# Fitting an antibody to a greasy patch among acids

How does a binder cover hydrophobic side chains when carboxylates lie right beside them? Burying leucine is usually rewarding, but stripping water from glutamate is costly unless a polar partner replaces it. This site, on a ubiquitin-like domain-containing protein from Clostridia, mixes both chemistries across strand, helix and loop.

The target: MDQDKVIITVNFIKRNISHDLEVPLDISANELCFALFELYLPSTEESFEHYYLRTERPIALLKGDSTLREFGIRNGSIINITR

The starting antibody Fv: VH: QVQLVQSGAEVKKPGSSVKVSCKASGYTFTSSGISWVRQAPGQGLEYLGYIEAKYNITNYNEKFKGRVTITADKSTSTAYMELSSLRSEDTAVYYCARELFRGKDDDDIDVWGQGTMVTVSS VL: DVVMTQSPLSLPVTLGQPASISCRSSQSLVLGNDKGFLNWFQQRPGQSPRRLIYKVSNRDSGVPDRFSGSGSGTDFTLKISRVEAEDVGVYYCMQSLQRPFTFGQGTKLEIK

A model of the two together, with the target as the first chain:
């Protein structure tokens, strides 16, 4: 039916704001990272490989081909963006 | 031409749910998002939430947390908004709209559907 | 949430005269070097909203040049240089800096 989804918090550290997002667990860590860059960061010539997103619950860098489920993302996971 | 066509008007009883559809055409559905906005009779505009259509990432206005569900079907280029536990205060016209994502700092709503009247009455 | 405040809420105008609508935000809508994430919509009677202006001052396609937007920071203005009968309706500002996007209360423009 519908994808399994969880609610995560995305923190924009320099702007001191947070957003709650509902994300499907069946997309990859790379796909979420790319989507967050598209949704929230200005269009720049800067590659997203020069940025990484630190997660909490689990503590990790958000990258790779693993699904968010396999990565361990769950309700209450946090993604910190240093922009 | 970008076009958003919504399902027809609905009359519902309190406590029930309504699901409104929004079929997109004239653009690549997964290149943007769909927002939902409502307007009670004689009142202003209220943002409900959005869905990013490529990866199905959603955000909801806290005011409607737990009652609104937004989904999308890429194969039919159609977004859906479901509002549960309806009350008389939910009587409104519900609009879908294309939401452009931040790219060159262009983060706004540009095209609106025709609206769907939802009436909640006994 | 960012609060958007419009004035006036009711704007009767003589045909052919200018009109001006003010919109104020509870926080700056500027990000970087942009003028701001402030948009204007027109809702004619019985119709859905239509985008007029995006990013403070850019007219959308098909919008007559008698409509112009200006402002910065927290204070923004929509001007109609010469009101025509087809301009009757409600005008809304909306901030798109952060979600939820929020709208002003609306300004009802009428011909007196």
């Amino acid at each position: 039916m519908d994808q399994d989804k969880v609610i995560i918090t995305v923190n924009f550290i320099k702007r001191n704001i947070s957003h709650d997002l509902e994300v499907p667990l069946d997309i990859s860590a790379n796909e979420l990272c790319f989507a967050l860059f598209e949704l929230y960061l200005p269009s720049t010539e800067e590659s997203f490989e020069h940025y990484y997103l630190r997660t909490e619950r689990p503590i990790a860098l958000l990258k790779g081909d693993s699904t968010l489920r396999e990565f361990g993302i769950r309700n209450g996971s946090i993604i910190n963006i240093t922009r | 031409q970008v076009q958003l066509v919504q399902s027809g008007a609905e009359v519902k009883k309190p406590g029930s749910s309504v699901k409104v559809s929004c079929k997109a055409s004239g653009y690549t559905f997964t290149s943007s998002g769909i927002s939902w906005v409502r307007q009670a009779p004689g009142q202003g505009l209220e943002y409900l939430g959005y869905i990013e259509a490529k990866y199905n990432i959603t955000n909801y206005n806290e005011k409607f947390k737990g009652r609104v569900t937004i989904t999308a079907d890429k194969s039919t280029s159609t977004a859906y908004m479901e509002l549960s536990s309806l009350r008389s205060e939910d009587t409104a016209v519900y609009y879908c709209a294309r939401e452009l994502f931040r790219g060159k700092d262009d983060d706004d709503i540009d095209v609106w559907g025709q609206g769907t009247m939802v009436t909640v009455s006994s | 949430d960012v609060v958007m405040t419009q004035s006036p809420l009711s704007l009767p105008v003589t045909l052919g005269q200018p009109a001006s609508i003010s919109c104020r935000s509870s926080q700056s809508l500027v990000l970087g070097n942009d003028k701001g994430f402030l948009n204007w919509f027109q809702q004619r009677p019985g119709q859905s909203p239509r985008r007029l202006i995006y990013k403070v001052s850019n007219r959308d396609s098909g919008v007559p040049d008698r409509f112009s937007g200006s402002g910065s920071g927290t204070d923004f203005t929509l001007k109609i240089s010469r009101v025509e009968a087809e301009d009757v309706g409600v005008y809304y500002c909306m901030q798109s800096l952060q979600r939820p996007f929020t709208f002003g209360q609306g300004t009802k423009l009428e011909i007196k």

Antibody residues carry H: for heavy or L: for light, and target residues have no prefix. Numbering runs sequentially along each chain. All structures and outcomes here are computed, not measured.

## 1. H:T58A + H:N59M + H:F101L

Problem: What happens when CDR-H2 gives up polar side chains and CDR-H3 an aromatic ring?

Solution: Predicted affinity increases, and this variant becomes the current lead. H:Ala58 keeps the backbone pairing with Glu22 but sheds threonine's other hydrogen bonds. H:Met59 still touches Leu21 without bonding to Asp20, and H:Leu101 shifts from Leu39 to Glu38. Elsewhere, H:Tyr60 settles against Glu22, while hydrogen bonds from H:Tyr50 to Tyr40 and H:Asn56 to Lys5 disappear. No single mutation can claim the gain.

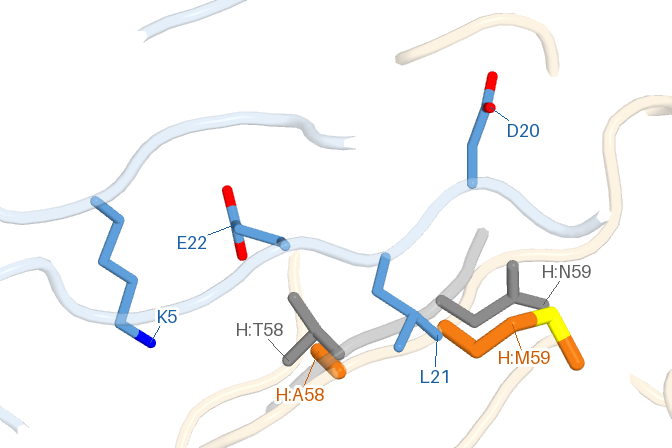
H:T58A and H:N59M near Asp20, Leu21 and Glu22, with old side chains gray, new ones orange and target residues blue. Throughout, dashed lines are the polar contacts of just the one model drawn; the text follows the consensus of the predictions, so the two can differ.

## 2. H:Y55R

Problem: Does arginine suit the acidic helix better than tyrosine?

Solution: Predicted binding is essentially unchanged, so tyrosine stays. H:Arg55 retains contact with Glu31 and Ala35, adds a salt bridge to Glu38 and bonds to the Glu31 backbone, but leaves Ile27. The polar gains may merely offset lost hydrophobic contact.

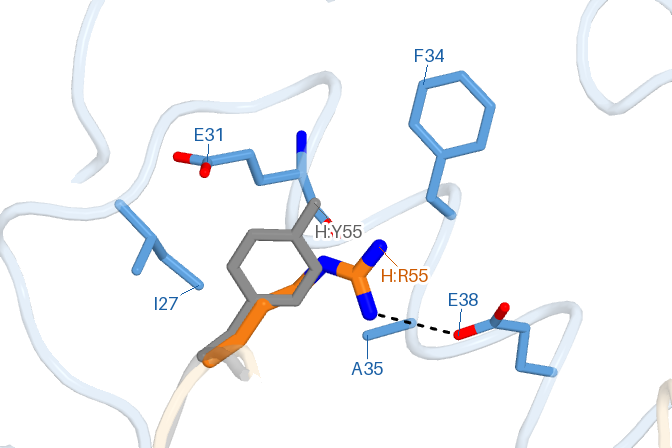
H:Y55R beside Ile27, Glu31, Ala35 and Glu38.

## 3. H:E52V + H:A58T + H:R102P

Problem: What comes of removing opposite charges while restoring threonine?

Solution: The combination is disfavored by the calculation and dropped. H:Val52 stays against Leu39 without placing an acid near Glu38, and H:Thr58 regains a hydrogen bond to Glu22. However, H:Pro102 exchanges arginine's contacts with Leu41 and Pro42 for Leu39, losing the backbone bond to Glu38. H:Tyr55 also leaves Ile27. The individual costs cannot be separated.

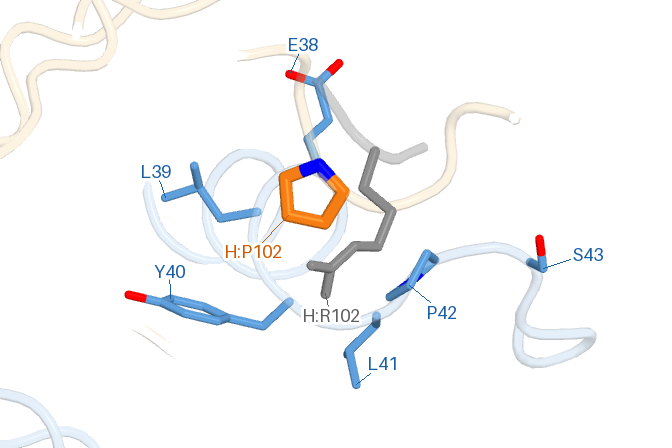
H:R102P near Glu38, Leu39, Leu41 and Pro42.

## 4. H:G103Q

Problem: Is there room for a long, neutral side chain in CDR-H3?

Solution: Predicted binding is improved, and glutamine joins the current lead. Glycine only grazes the target, whereas H:Gln103 lies against Phe37, Glu38 and Glu45 and pairs its backbone with those of Glu38 and Leu41. It probably fills vacant space where the helix runs into a loop.

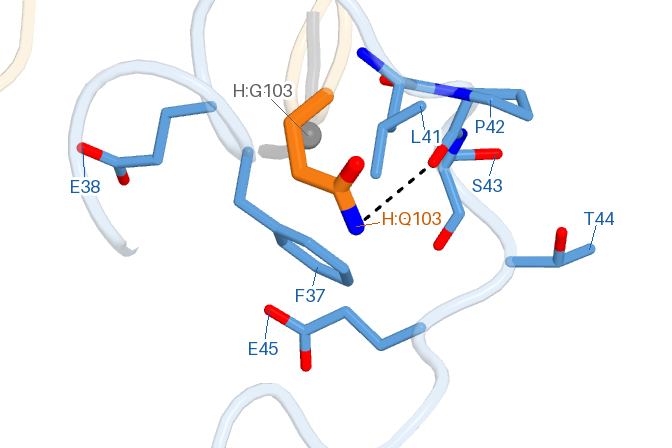
H:G103Q among Phe37, Glu38, Leu41 and Glu45.

## 5. H:I57L

Problem: Does it matter where this hydrophobic side chain branches?

Solution: Predicted affinity holds about level, and isoleucine remains. H:Leu57 keeps Leu21 and trades Val23 for Leu32 and Leu39, while H:Tyr55 loses Ile27. These greasy arrangements seem roughly equivalent.

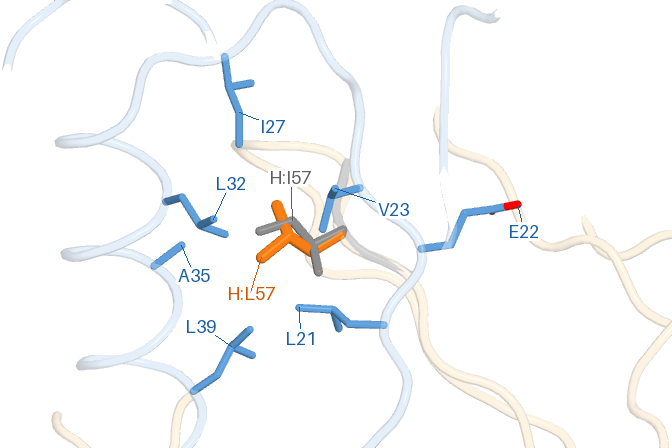
H:I57L among Leu21, Val23, Leu32 and Leu39.

## 6. H:R102G

Problem: What follows from removing this CDR-H3 side chain altogether?

Solution: Predicted affinity decreases sharply, so arginine stays. H:Arg102 rests on Leu41, but glycine merely brushes Glu38 and Pro42, and H:Gln103 loses its backbone bond to Leu41. Lost packing and a floppier loop are plausible causes.

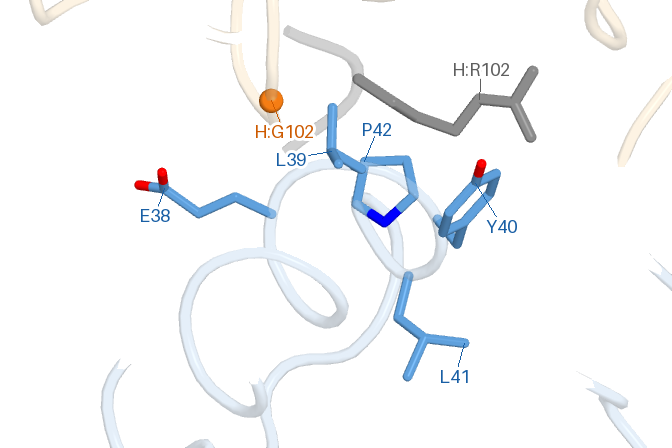
H:R102G near Glu38, Leu41 and Pro42.

## 7. H:E52K + H:I57Y + H:Q103L

Problem: How do a charge reversal, a new ring and a leucine fare together?

Solution: They are strongly disfavored by the calculation and discarded. The original residues touch Leu39, the strand at Leu21 and Val23, and the helix end around Phe37. The variant cannot be placed reliably, so its contacts offer no explanation.

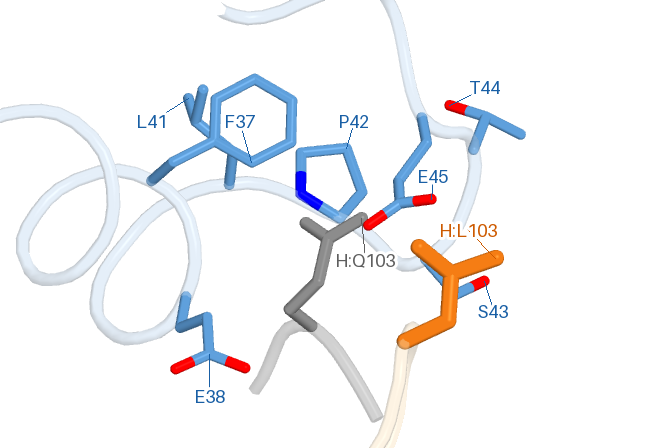
H:Q103L near Phe37, Glu38 and Glu45, with the variant overlaid on the current lead's pose.

## 8. H:Q103L

Problem: What does that leucine do alone?

Solution: Predicted binding is reduced, and glutamine is retained. H:Leu103 only skims Glu38, giving up glutamine's packing and backbone bonds. A new hydrogen bond from L:Arg99 to the Leu39 backbone apparently cannot compensate. A branched, nonpolar side chain may fit this polar corner poorly.

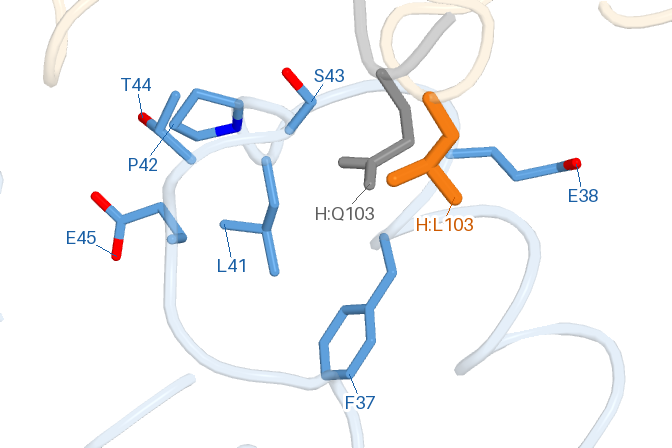
H:Q103L beside Phe37, Glu38, Leu41 and Glu45.

## 9. H:I57Y + H:R102P + H:Q103L

Problem: And if tyrosine and proline accompany the leucine?

Solution: This set is expected to hurt greatly, and the current lead stands. The replaced residues engage the strand, helix and loop, but without a trustworthy pose we cannot tell which contacts survive.

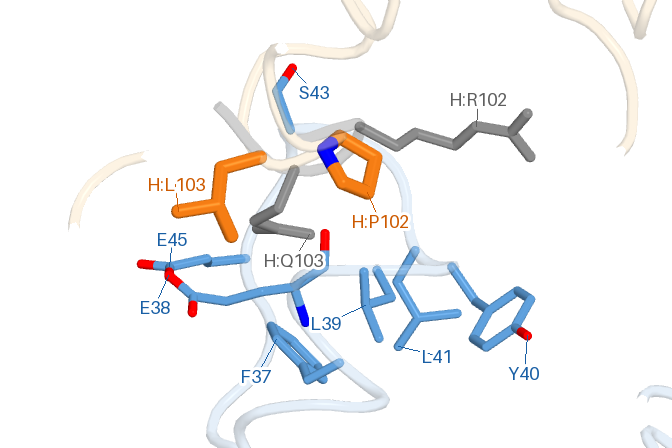
H:R102P and H:Q103L near Phe37, Glu38 and Leu41, superimposed on the current lead's pose.

## 10. H:R102P

Problem: How does proline behave by itself?

Solution: Predicted binding is about unchanged, and the mutation is not adopted. H:Pro102 leans on Leu39 instead of Leu41, while H:Gln103 loses its backbone bonds to Glu38 and Leu41. Unlike glycine, proline offers packing and rigidity, which may repay those losses.

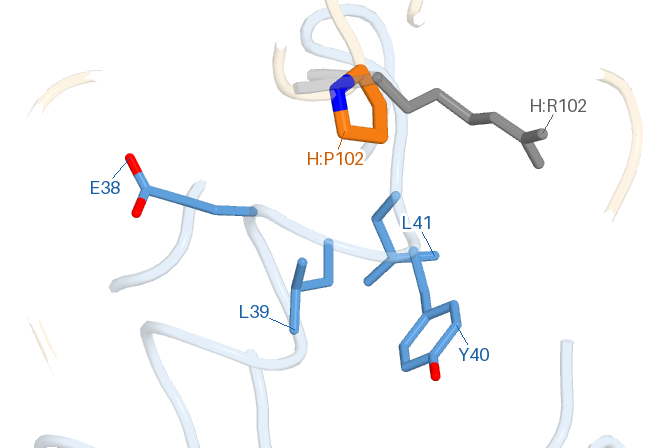
H:R102P beside Glu38, Leu39, Tyr40 and Leu41.

## 11. H:I57Y + H:M59N + H:Q103L

Problem: What if the starting asparagine returns alongside tyrosine and leucine?

Solution: Predicted affinity decreases steeply, and nothing carries forward. H:Ile57 and H:Met59 normally cover Leu21, but no dependable pose shows what replaces them. Every unplaceable variant so far pairs H:I57Y with H:Q103L. Since leucine alone costs less, the bulky tyrosine is a suspect, though unproven.

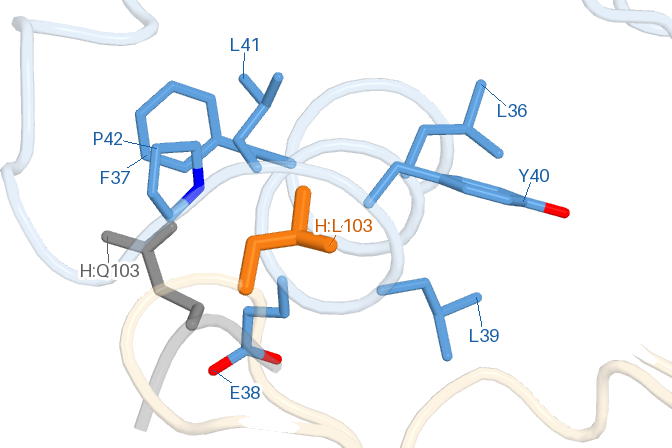
H:Q103L near Phe37, Glu38 and Leu41, with the variant laid over the current lead's pose.

## 12. H:L101R

Problem: What is a positive charge worth next to Glu38?

Solution: The calculation shows no clear preference, so leucine stays. H:Arg101 preserves the packing against Glu38 and adds a salt bridge, while H:Gln103 loses its backbone bond to Leu41. As with H:Y55R, the ion pair brings no net gain, perhaps because desolvating charges is expensive.

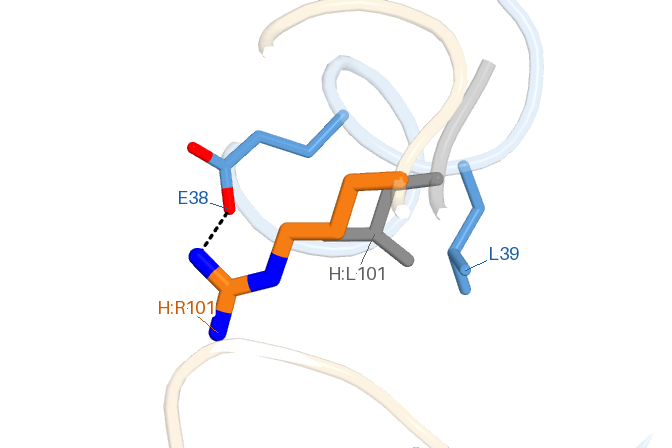
H:L101R next to Glu38 and Leu39.

## 13. H:Q103E

Problem: Can an acid stand in for an amide of the same shape?

Solution: The swap is expected to reduce affinity severely and is rejected. Glutamine's packing and backbone bonds vanish, and H:Glu103 sits near the likewise negative Glu38. Repulsion is the likely cause, outweighing a new bond from L:Arg99 to the Leu39 backbone.

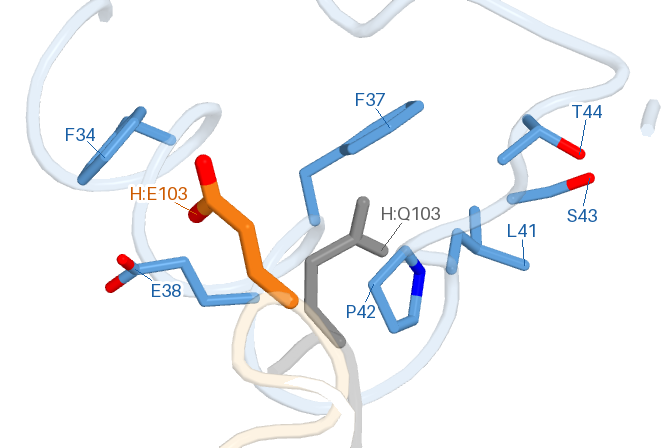
H:Q103E near Phe37, Glu38 and Leu41.

## 14. L:F101H

Problem: What does a smaller, more polar ring do in CDR-L3?

Solution: Predicted affinity increases, and histidine enters the current lead. Neither ring touches the target consistently, but H:Arg102 gains contact with Leu39. An indirect adjustment of CDR-H3 is possible, although the contacts do not establish the mechanism.

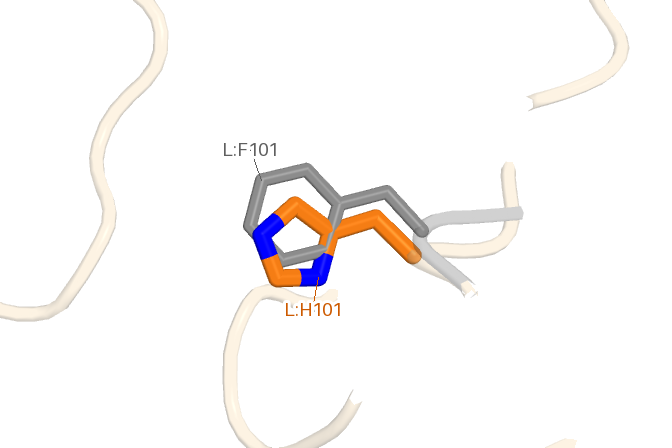
L:F101H, with no target residue close enough to draw.

## 15. H:Q103L

Problem: With L:His101 present, how does leucine compare with glutamine?

Solution: It is again expected to hurt, and glutamine remains. H:Leu103 now keeps contact with Phe37 and Glu38, including the Glu38 backbone bond. It loses the hydrogen bonds to the backbones of Leu41, Ser43 and Glu45, suggesting that packing alone cannot replace glutamine's polar fit.

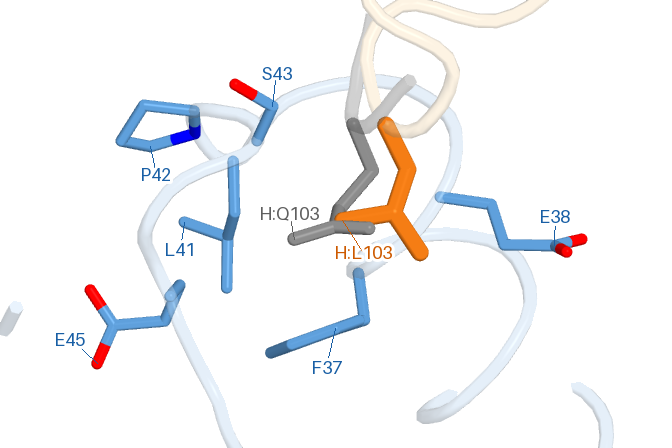
H:Q103L among Phe37, Glu38, Ser43 and Glu45.

## 16. H:R102P

Problem: And how does proline compare with arginine in this background?

Solution: Predicted binding is reduced, so arginine is kept. H:Arg102 now spans Leu39, Tyr40 and Leu41 and pairs with the Glu38 backbone. Proline, which lacks a backbone NH, retains only Leu39, and H:Gln103 loses its bond to Leu41. The formerly neutral mutation probably costs more because arginine now does more.

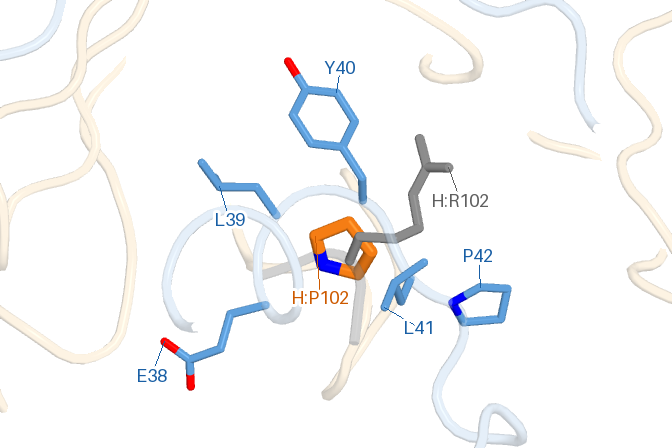
H:R102P alongside Glu38, Leu39, Tyr40 and Leu41.

## 17. H:Y50L + H:Y55W + H:R102N

Problem: What results from replacing these tyrosines and putting asparagine in arginine's place?

Solution: The variant is heavily disfavored by the calculation and set aside. H:Leu50 keeps Leu39, and H:Trp55 keeps Ile27 and Glu31 but loses Ala35. H:Asn102 makes no lasting contact. Although H:Ile57 gains Ile27 and L:Arg99 reaches Leu39, H:Ile57 leaves Leu21, H:Glu52 leaves Leu39, and H:Gln103 loses its Glu38 backbone bond. The disengaged asparagine recalls H:R102G, but the blame may be shared.

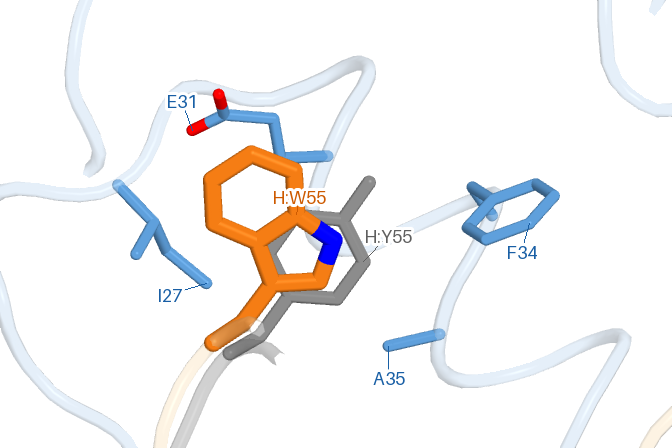
H:Y55W beside Ile27, Glu31, Phe34 and Ala35.

## What this target wants

The best design combines H:T58A + H:N59M + H:F101L + H:G103Q + L:F101H. Its interface is confidently modelled, and its predicted binding is greatly improved over the start.

Its sequence: VH: QVQLVQSGAEVKKPGSSVKVSCKASGYTFTSSGISWVRQAPGQGLEYLGYIEAKYNIAMYNEKFKGRVTITADKSTSTAYMELSSLRSEDTAVYYCARELLRQKDDDDIDVWGQGTMVTVSS VL: DVVMTQSPLSLPVTLGQPASISCRSSQSLVLGNDKGFLNWFQQRPGQSPRRLIYKVSNRDSGVPDRFSGSGSGTDFTLKISRVEAEDVGVYYCMQSLQRPHTFGQGTKLEIK

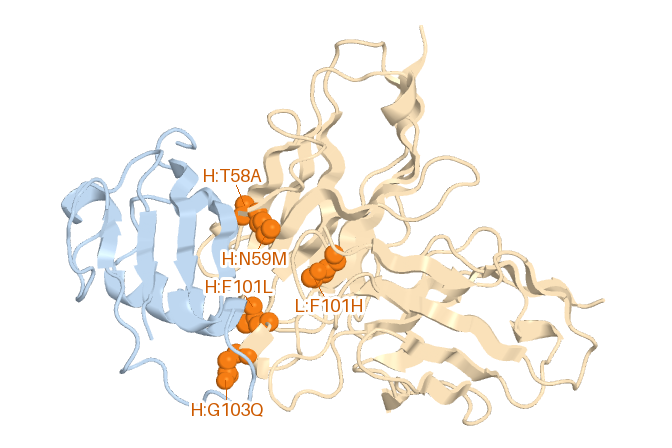
The final complex, with the target pale blue, the binder pale orange and side chains that differ from the start as orange spheres.

The predictions favor a mostly hydrophobic CDR-H2 face: H:Ile57 and H:Met59 over Leu21, H:Tyr55 across Ile27, Glu31 and Ala35, and H:Tyr50 on Leu39. Small H:Ala58 suffices for backbone pairing with Glu22.

At the helix end, they favor neutral, polar H:Gln103 and a long side chain that packs, H:Arg102, with L:His101 apparently helping indirectly. H:Leu101 covers Glu38 about as well as arginine does.

They disfavor leucine or especially glutamate in place of H:Gln103, glycine in place of H:Arg102, proline there once L:His101 is present, and combinations containing H:I57Y with H:Q103L. Although the site is acidic, added salt bridges bring no predicted gain, and the calculation appears to prefer close packing and a neutral polar fit.